User: The target is the toxin YhaV, with this sequence: MGDNSIITINGWAILCHPLFLQQVEALANEVENAKQKDPSNFHTRSSTKKLAAIAKLAFEKIPNDPAATEFRQGSTLGNNHKHWFRAKFFQQYRLFFRFHQESKIIIYAWVNDDSSKRAYESKADAYHIFRKMLESGHPPDNWDELLKEANNPTLMKKLTTSLDALRS

The starting binder is: DDEKEFFARFLKFLKILADIAAANGHPEEGRELIKRVRSGYKDVRSSDDESEFAKAANEIIEDLRELLFR

In silico complex, binder last:
Amino acid sequence: MGDNSIITINGWAILCHPLFLQQVEALANEVENAKQKDPSNFHTRSSTKKLAAIAKLAFEKIPNDPAATEFRQGSTLGNNHKHWFRAKFFQQYRLFFRFHQESKIIIYAWVNDDSSKRAYESKADAYHIFRKMLESGHPPDNWDELLKEANNPTLMKKLTTSLDALRS
Amino acid sequence: DDEKEFFARFLKFLKILADIAAANGHPEEGRELIKRVRSGYKDVRSSDDESEFAKAANEIIEDLRELLFR
């Protein structure tokens, strides 16, 4: 059954590319650590607000209508990449995604993530960086390759292992 | 087994969202969602039917959408 397509919202199968999944898991770990340190106030921290905003986009706003005009970036990623969409949050952040109308699949690929003071400069950089990532093939621009990577449990396991190694 | 591991990690993520809801003015509803996540986790460990994992997760997501995202 495509083992990574087990979540369905408004008829859309929701998949996460390993790049996005790695980002969300890192952010979720930050939130859990904040909760352990200050259970009464962790919800006010920027990491918690960021995770909540991403979740609202991924589970509510985008599956309501992924083709909505607010998600269209036009040719900002280049004329070859108009099939990429993005959802904006907190002025500087963009969640980049694709969807395929015929199969009813949404794939979340990447959020520009500035963990430093340079985040306030980052919205133009987000498109530049993601365009370069597409040109390097990570994530793949091609739908079938993108879907294959999002649907690969072994790839997700390798990414988790690499992330754990970096954190130790 | 890789799918059970993935689903367990996803339920952990949903628990974090329920914790956020509990802290954001929905303490009783958030705690109830946390109980459902725990029940879902037990089902993952005891069940071989992946459609039941997805059903449990989708029900929790629907409740989170009503509680946290509306």

Advisor: All the structures and mutation effects here are inferred from computer predictions, not measured.

User: What does Asp2Gly do at the start of the binder's first helix?

Advisor: It is predicted to leave binding essentially unchanged, so the parent sequence stays. Asp2 only grazes the target's Thr154, and glycine grazes Pro153 instead, suggesting there is little to lose.

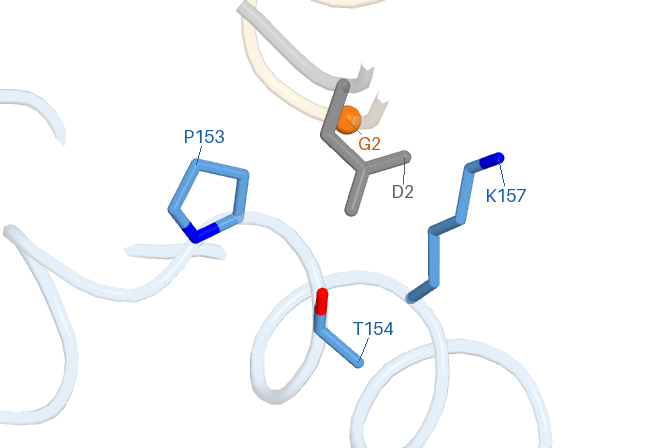
Asp2Gly near the target's Pro153, Thr154 and Lys157, with the old side chain gray, the new one orange and target residues blue. Here and below, any dashes link polar atoms that lie close in one sampled model; some don't hold up in repeat predictions, and the text doesn't count them.

User: What about Phe10Tyr, further along that helix?

Advisor: It is predicted to destabilize the complex severely and is dropped. Phe10 rests against the target's Ile7 and Phe59, whereas the tyrosine design cannot be placed reliably. That greasy patch probably accommodates a polar hydroxyl poorly.

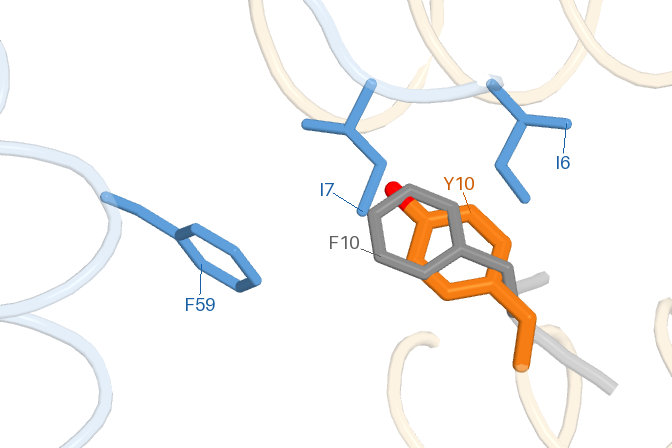
Phe10Tyr beside the target's Ile6, Ile7 and Phe59.

User: And Lys12Glu, in the same helix?

Advisor: The predicted effect is negative, so Lys12 stays. Lysine brushes the target's Asn29, while glutamate makes no lasting contact. The target's nearby Glu32 may repel the new negative charge.

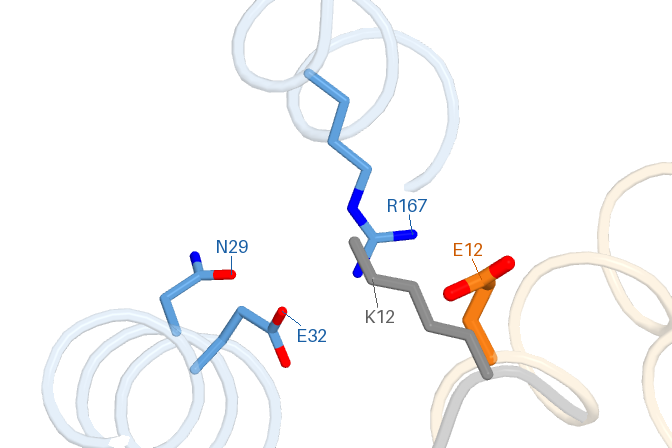
Lys12Glu with the target's Asn29, Glu32 and Arg167.

User: How does Ala23Tyr fare at the end of the first helix?

Advisor: This design is expected to be a much weaker binder and is set aside. Like alanine, tyrosine touches the target's Phe42 and His43, and it adds a hydrogen bond to the Pro39 backbone. However, the binder moves and its Ile20 loses the target's Phe42, suggesting the ring is too bulky.

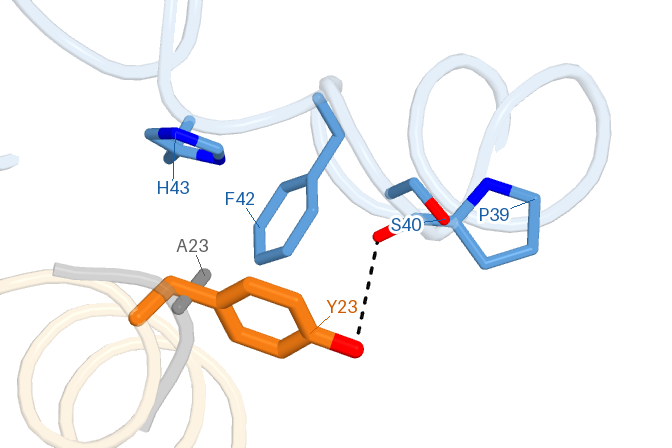
Ala23Tyr beside the target's Pro39, Phe42 and His43.

User: Suppose Asp2Glu and Phe6Tyr are combined with Asn58His in the third helix.

Advisor: Together they are predicted to diminish binding, and none is kept. Binder position 6 trades the target's Met156 for Leu21, while Glu2 still grazes Thr154 and His58 retains the hydrogen bond to the Thr8 backbone. The binder also shifts, parting its Arg65 from the target's Ile9. No single mutation can be blamed.

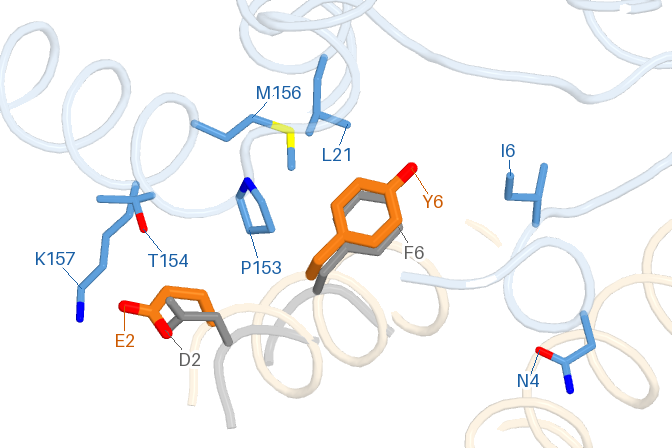
Phe6Tyr and Asp2Glu with target residues including Leu21, Thr154 and Met156.

User: What does Glu50Asp do in the third helix?

Advisor: The predicted effect is neutral, and the parent sequence stands. Glutamate has no persistent contact here, and the shorter aspartate, with the same charge, only skims the target's Ser5.

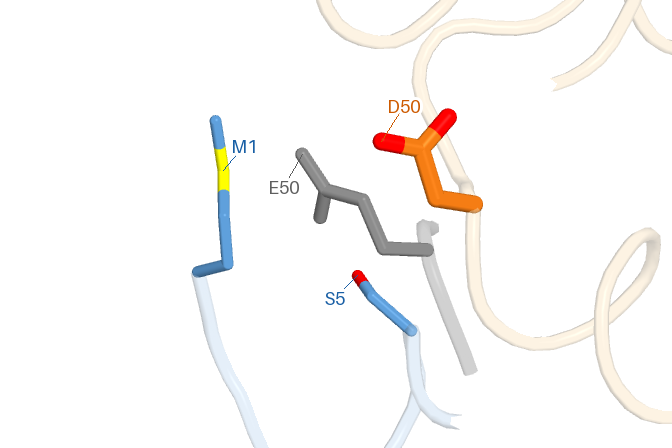
Glu50Asp near the target's Met1 and Ser5.

User: What happens with Lys12Arg?

Advisor: It is predicted to stabilize the complex and enters the parent sequence. Where lysine merely brushes the target's Asn29, arginine hydrogen-bonds to it and forms a salt bridge with Glu32. Its long, forked side chain seems able to serve both partners, and a preference for positive charge fits the Lys12Glu result.

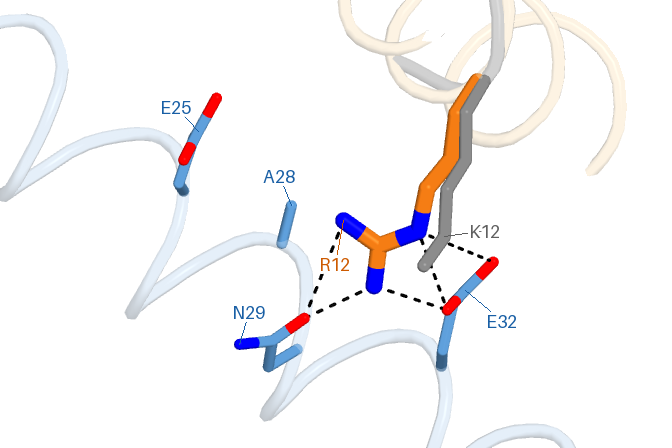
Lys12Arg with the target's Glu25, Asn29 and Glu32.

User: How about Ile16Leu in the first helix, with Asn58His and Ile61Phe in the third?

Advisor: A weaker binder is expected, so the parent sequence is retained. Leu16 adds the target's Leu51 to its contacts with Ala28, Val31 and Glu32, and Phe61 keeps Ile7, Ile9 and Phe59. But His58 lacks asparagine's hydrogen bond to the target's Thr8 backbone, and binder Phe10 and Leu17 lose the target's Phe59. Any of these changes might contribute.

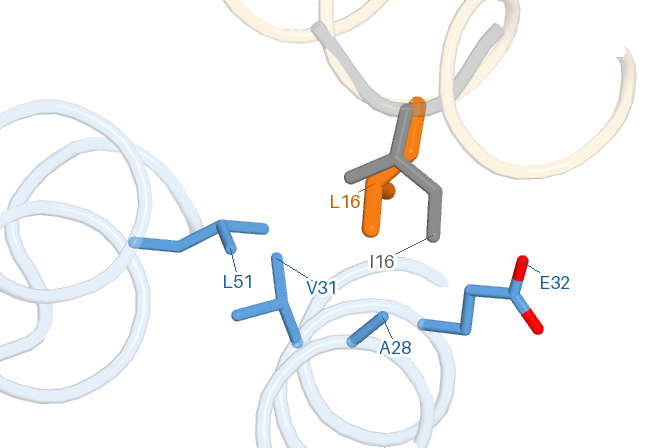
Ile16Leu among the target's Ala28, Val31, Glu32 and Leu51.

User: And Arg65Leu, late in the third helix?

Advisor: This is predicted to destabilize the complex, so Arg65 remains. Both side chains lie against the target's Ile9 and Phe59, but only arginine also hydrogen-bonds to the Phe59 backbone and pairs with Glu60. Hydrophobic contact alone apparently cannot replace those polar links.

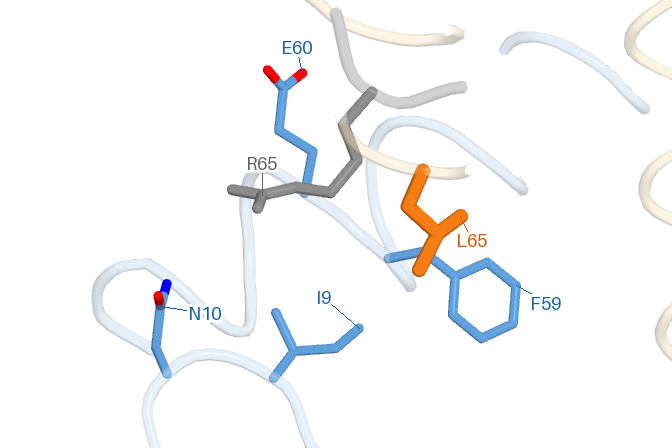
Arg65Leu beside the target's Ile9, Phe59 and Glu60.

User: What comes of Glu50Ile with Asn58Arg?

Advisor: The pair is predicted to diminish binding and is discarded. Glu50 touches the target's Asn4 in the current parent sequence, but isoleucine finds no partner. Arg58 gives up asparagine's hydrogen bond to the target's Thr8 backbone and its fit against Ile7, and the binder shifts. Arginine may be too long there, though the two effects cannot be separated.

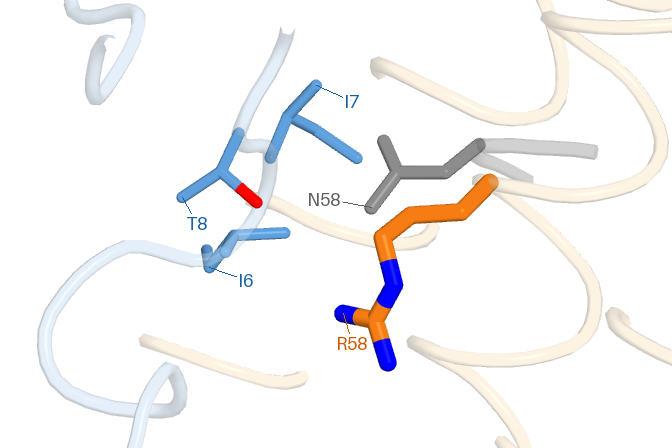
Asn58Arg near the target's Ile6, Ile7 and Thr8.

User: What about Glu3Tyr, early in the first helix, with Ile61Leu?

Advisor: The predicted effect is positive, and both are carried forward. Glu3 hardly reaches the target's Ser5, whereas tyrosine lies against Met1. Leu61 keeps the target's Ile9 and Phe59 but releases Ile7, which binder Phe6 now touches. Binder Phe10 and Leu17 lose the target's Phe59, so the contacts do not fully explain the gain or assign it to either mutation.

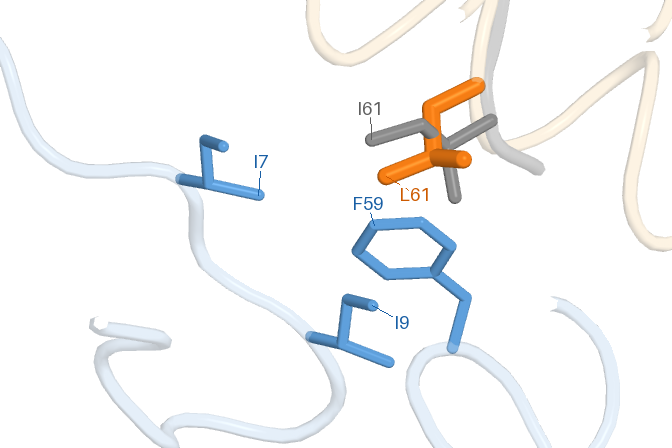
Ile61Leu with the target's Ile7, Ile9 and Phe59.

User: How do Phe7Met, Phe13Ile and Ile16Val fare together in the first helix?

Advisor: They are predicted to boost binding, and this design becomes the parent sequence. Binder position 7 moves from the target's Ser5 to Ile7. Ile13 keeps Val24 but gives up Leu51 and Phe59, while Val16 adds Leu51 to its existing partners. The binder repositions, with its Tyr3 hydrogen-bonding to the target's Ser5 backbone and its Phe6 moving from the target's Ile7 to Leu21. Smaller side chains may let the helix seat better, but the credit belongs to the group.

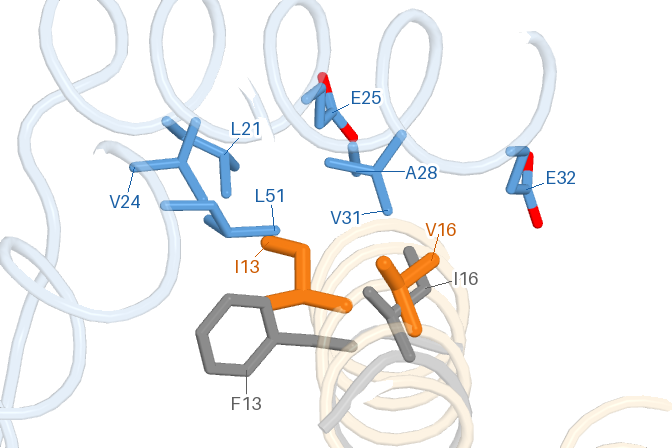
Ile16Val and Phe13Ile with target residues including Val24, Ala28, Val31 and Leu51.

User: What about Asp2Ala with the third-helix mutations Ser51Arg and Ile60Phe?

Advisor: This design is expected to be a weaker binder and is not adopted. Ala2 has a looser contact with the target's Pro153 than aspartate does, Arg51 touches Asn4 as serine does, and neither residue at binder position 60 engages the target. Binder Val16 loses the target's Leu51, but the cause of the decline is unclear.

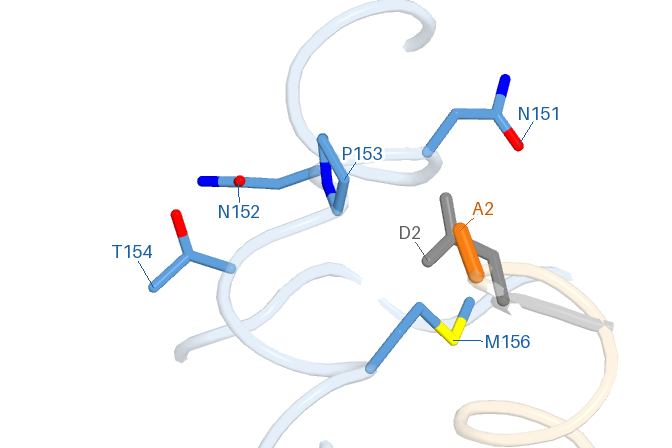
Asp2Ala near the target's Asn152, Pro153 and Thr154.

User: And Ser51Arg alone?

Advisor: No real change in binding is predicted, so Ser51 stays. Arginine keeps the target's Asn4, reaches Ser5 and forms a salt bridge with Asp3, perhaps too exposed to solvent to add much. The previous decline therefore probably involves Asp2Ala, Ile60Phe or the combination.

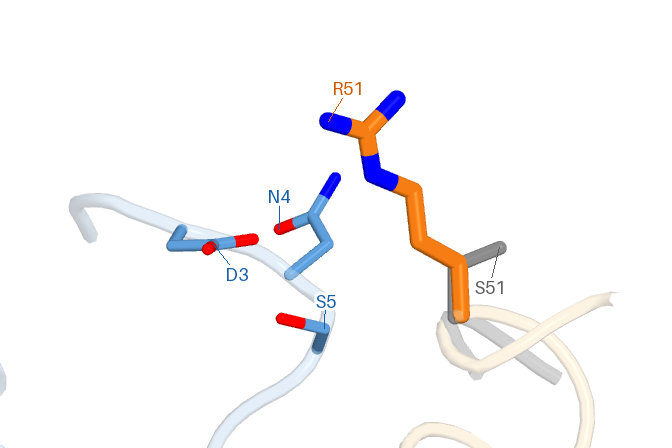
Ser51Arg with the target's Asp3, Asn4 and Ser5.

User: Does Ala56Val in the third helix matter?

Advisor: The complex is predicted to be about as stable as before, and the parent sequence holds. Neither side chain engages the target, which likely explains the indifference.

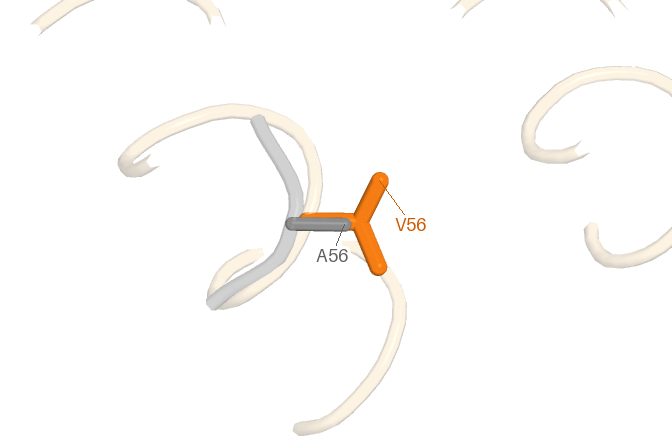
Ala56Val, with no target residue close enough to be drawn.

User: What if Ser51Arg comes with Ala57Ile and, in the second helix, Lys42Glu?

Advisor: The predicted effect is again neutral, and none is kept. Binder position 42 stays clear of the target with either charge. Arg51 touches the target's Asn4, and Ile57, like alanine, only grazes Ile7, so the interface changes little.

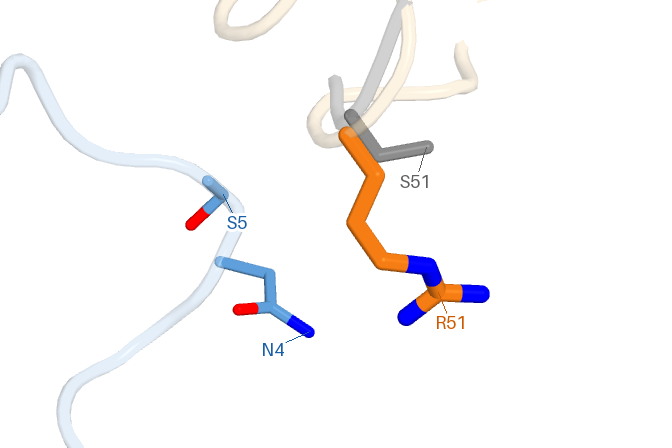
Ser51Arg beside the target's Asn4 and Ser5.

User: How about Lys15Tyr in the first helix, with Ala54His and Asn58Gly in the third?

Advisor: They are predicted to diminish binding sharply and are dropped. Tyr15 removes a positive charge near the target's Lys35 but only skims Glu32. His54 gains a hydrogen bond to the target's Ile6 backbone and loses Ser5. Gly58 forfeits asparagine's hydrogen bonds to the target's Ile6 and Thr8 backbones, and binder Tyr3 loses its bond to Ser5. Weaker anchoring of this target loop is a plausible cause, though no mutation is isolated.

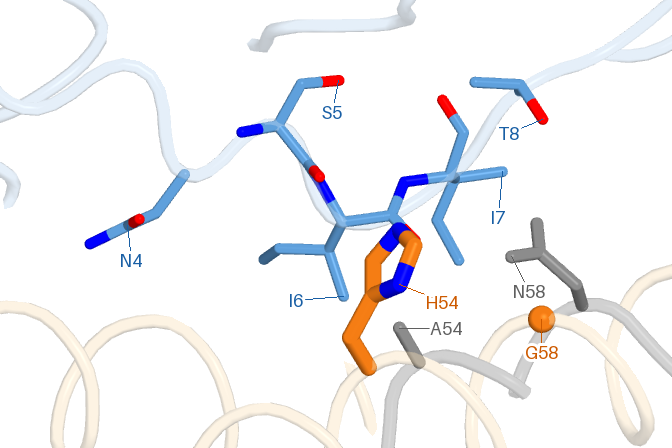
Ala54His and Asn58Gly along the target's Ser5, Ile6, Ile7 and Thr8.

User: And Met7Phe, Phe10Asp and Asp19Gln, all in the first helix?

Advisor: A far weaker binder is expected, so the parent sequence is unchanged. The design has no reliable predicted position on the target. In the parent, Met7 touches the target's Ile7, Phe10 covers Ile7 and Phe59, and Asp19 forms a salt bridge with Lys35. A charge on that hydrophobic patch is a likely culprit, given Phe10Tyr, but losing the salt bridge or restoring Phe7 may also contribute.

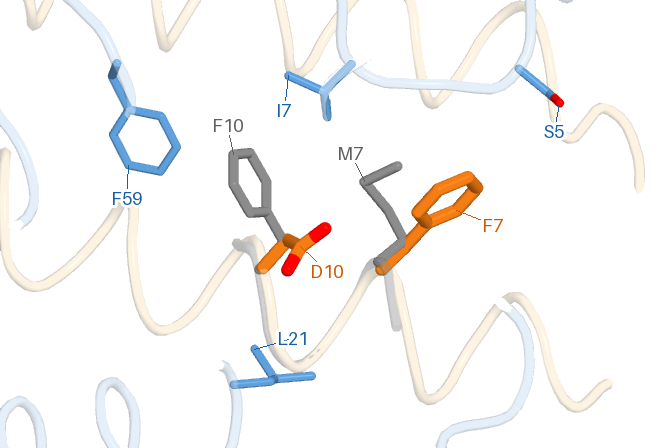
Phe10Asp and Met7Phe, laid onto the parent's pose, with the target's Ile7, Leu21 and Phe59.

User: Which design is best overall, and what does this target want?

Advisor: The best design carries Glu3Tyr, Phe7Met, Lys12Arg, Phe13Ile, Ile16Val and Ile61Leu. It is expected to be a much stronger binder than the start, and its interface is predicted with confidence. Its sequence is: DDYKEFMARFLRILKVLADIAAANGHPEEGRELIKRVRSGYKDVRSSDDESEFAKAANEILEDLRELLFR

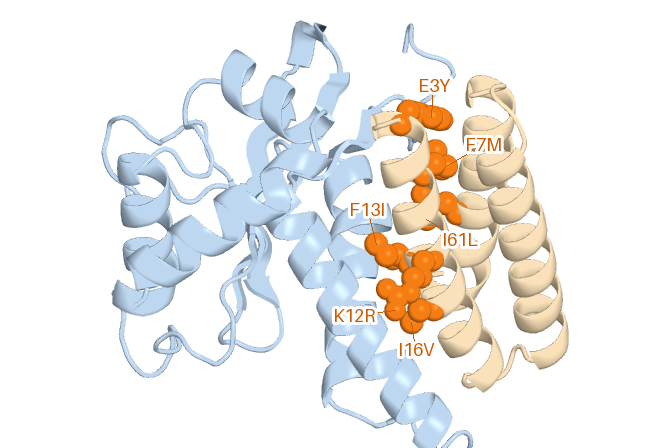
The whole final complex, with the target pale blue, the binder pale orange and side chains that differ from the start as orange spheres.

The predictions favor a hydrophobic core in which binder Met7, Phe10, Leu17 and Leu61 cover the target's Ile7, Ile9 and Phe59. Beside it, the modestly sized Ile13 and Val16 meet the target's Val24, Ala28, Val31 and Leu51, although their benefit appears only together with Met7. Tyr3, introduced with Leu61, lies against the target's Ser5.

Around that core, they favor arginine at binder position 12 for the target's Asn29 and Glu32, and at 65 for the target's Phe59 backbone and Glu60. Binder Arg9 and Asp19 pair with the target's Glu25 and Lys35, though neither is tested alone. Asn58 suits the target's backbone at Ile6 and Thr8, and every design replacing it is predicted to bind more weakly, always with other mutations present.

Added contacts at the rim, as with Ser51Arg, bring little predicted gain. The predictions argue for avoiding polar groups at binder position 10, negative charge at 12, a bulky ring at 23 and a purely hydrophobic side chain at 65.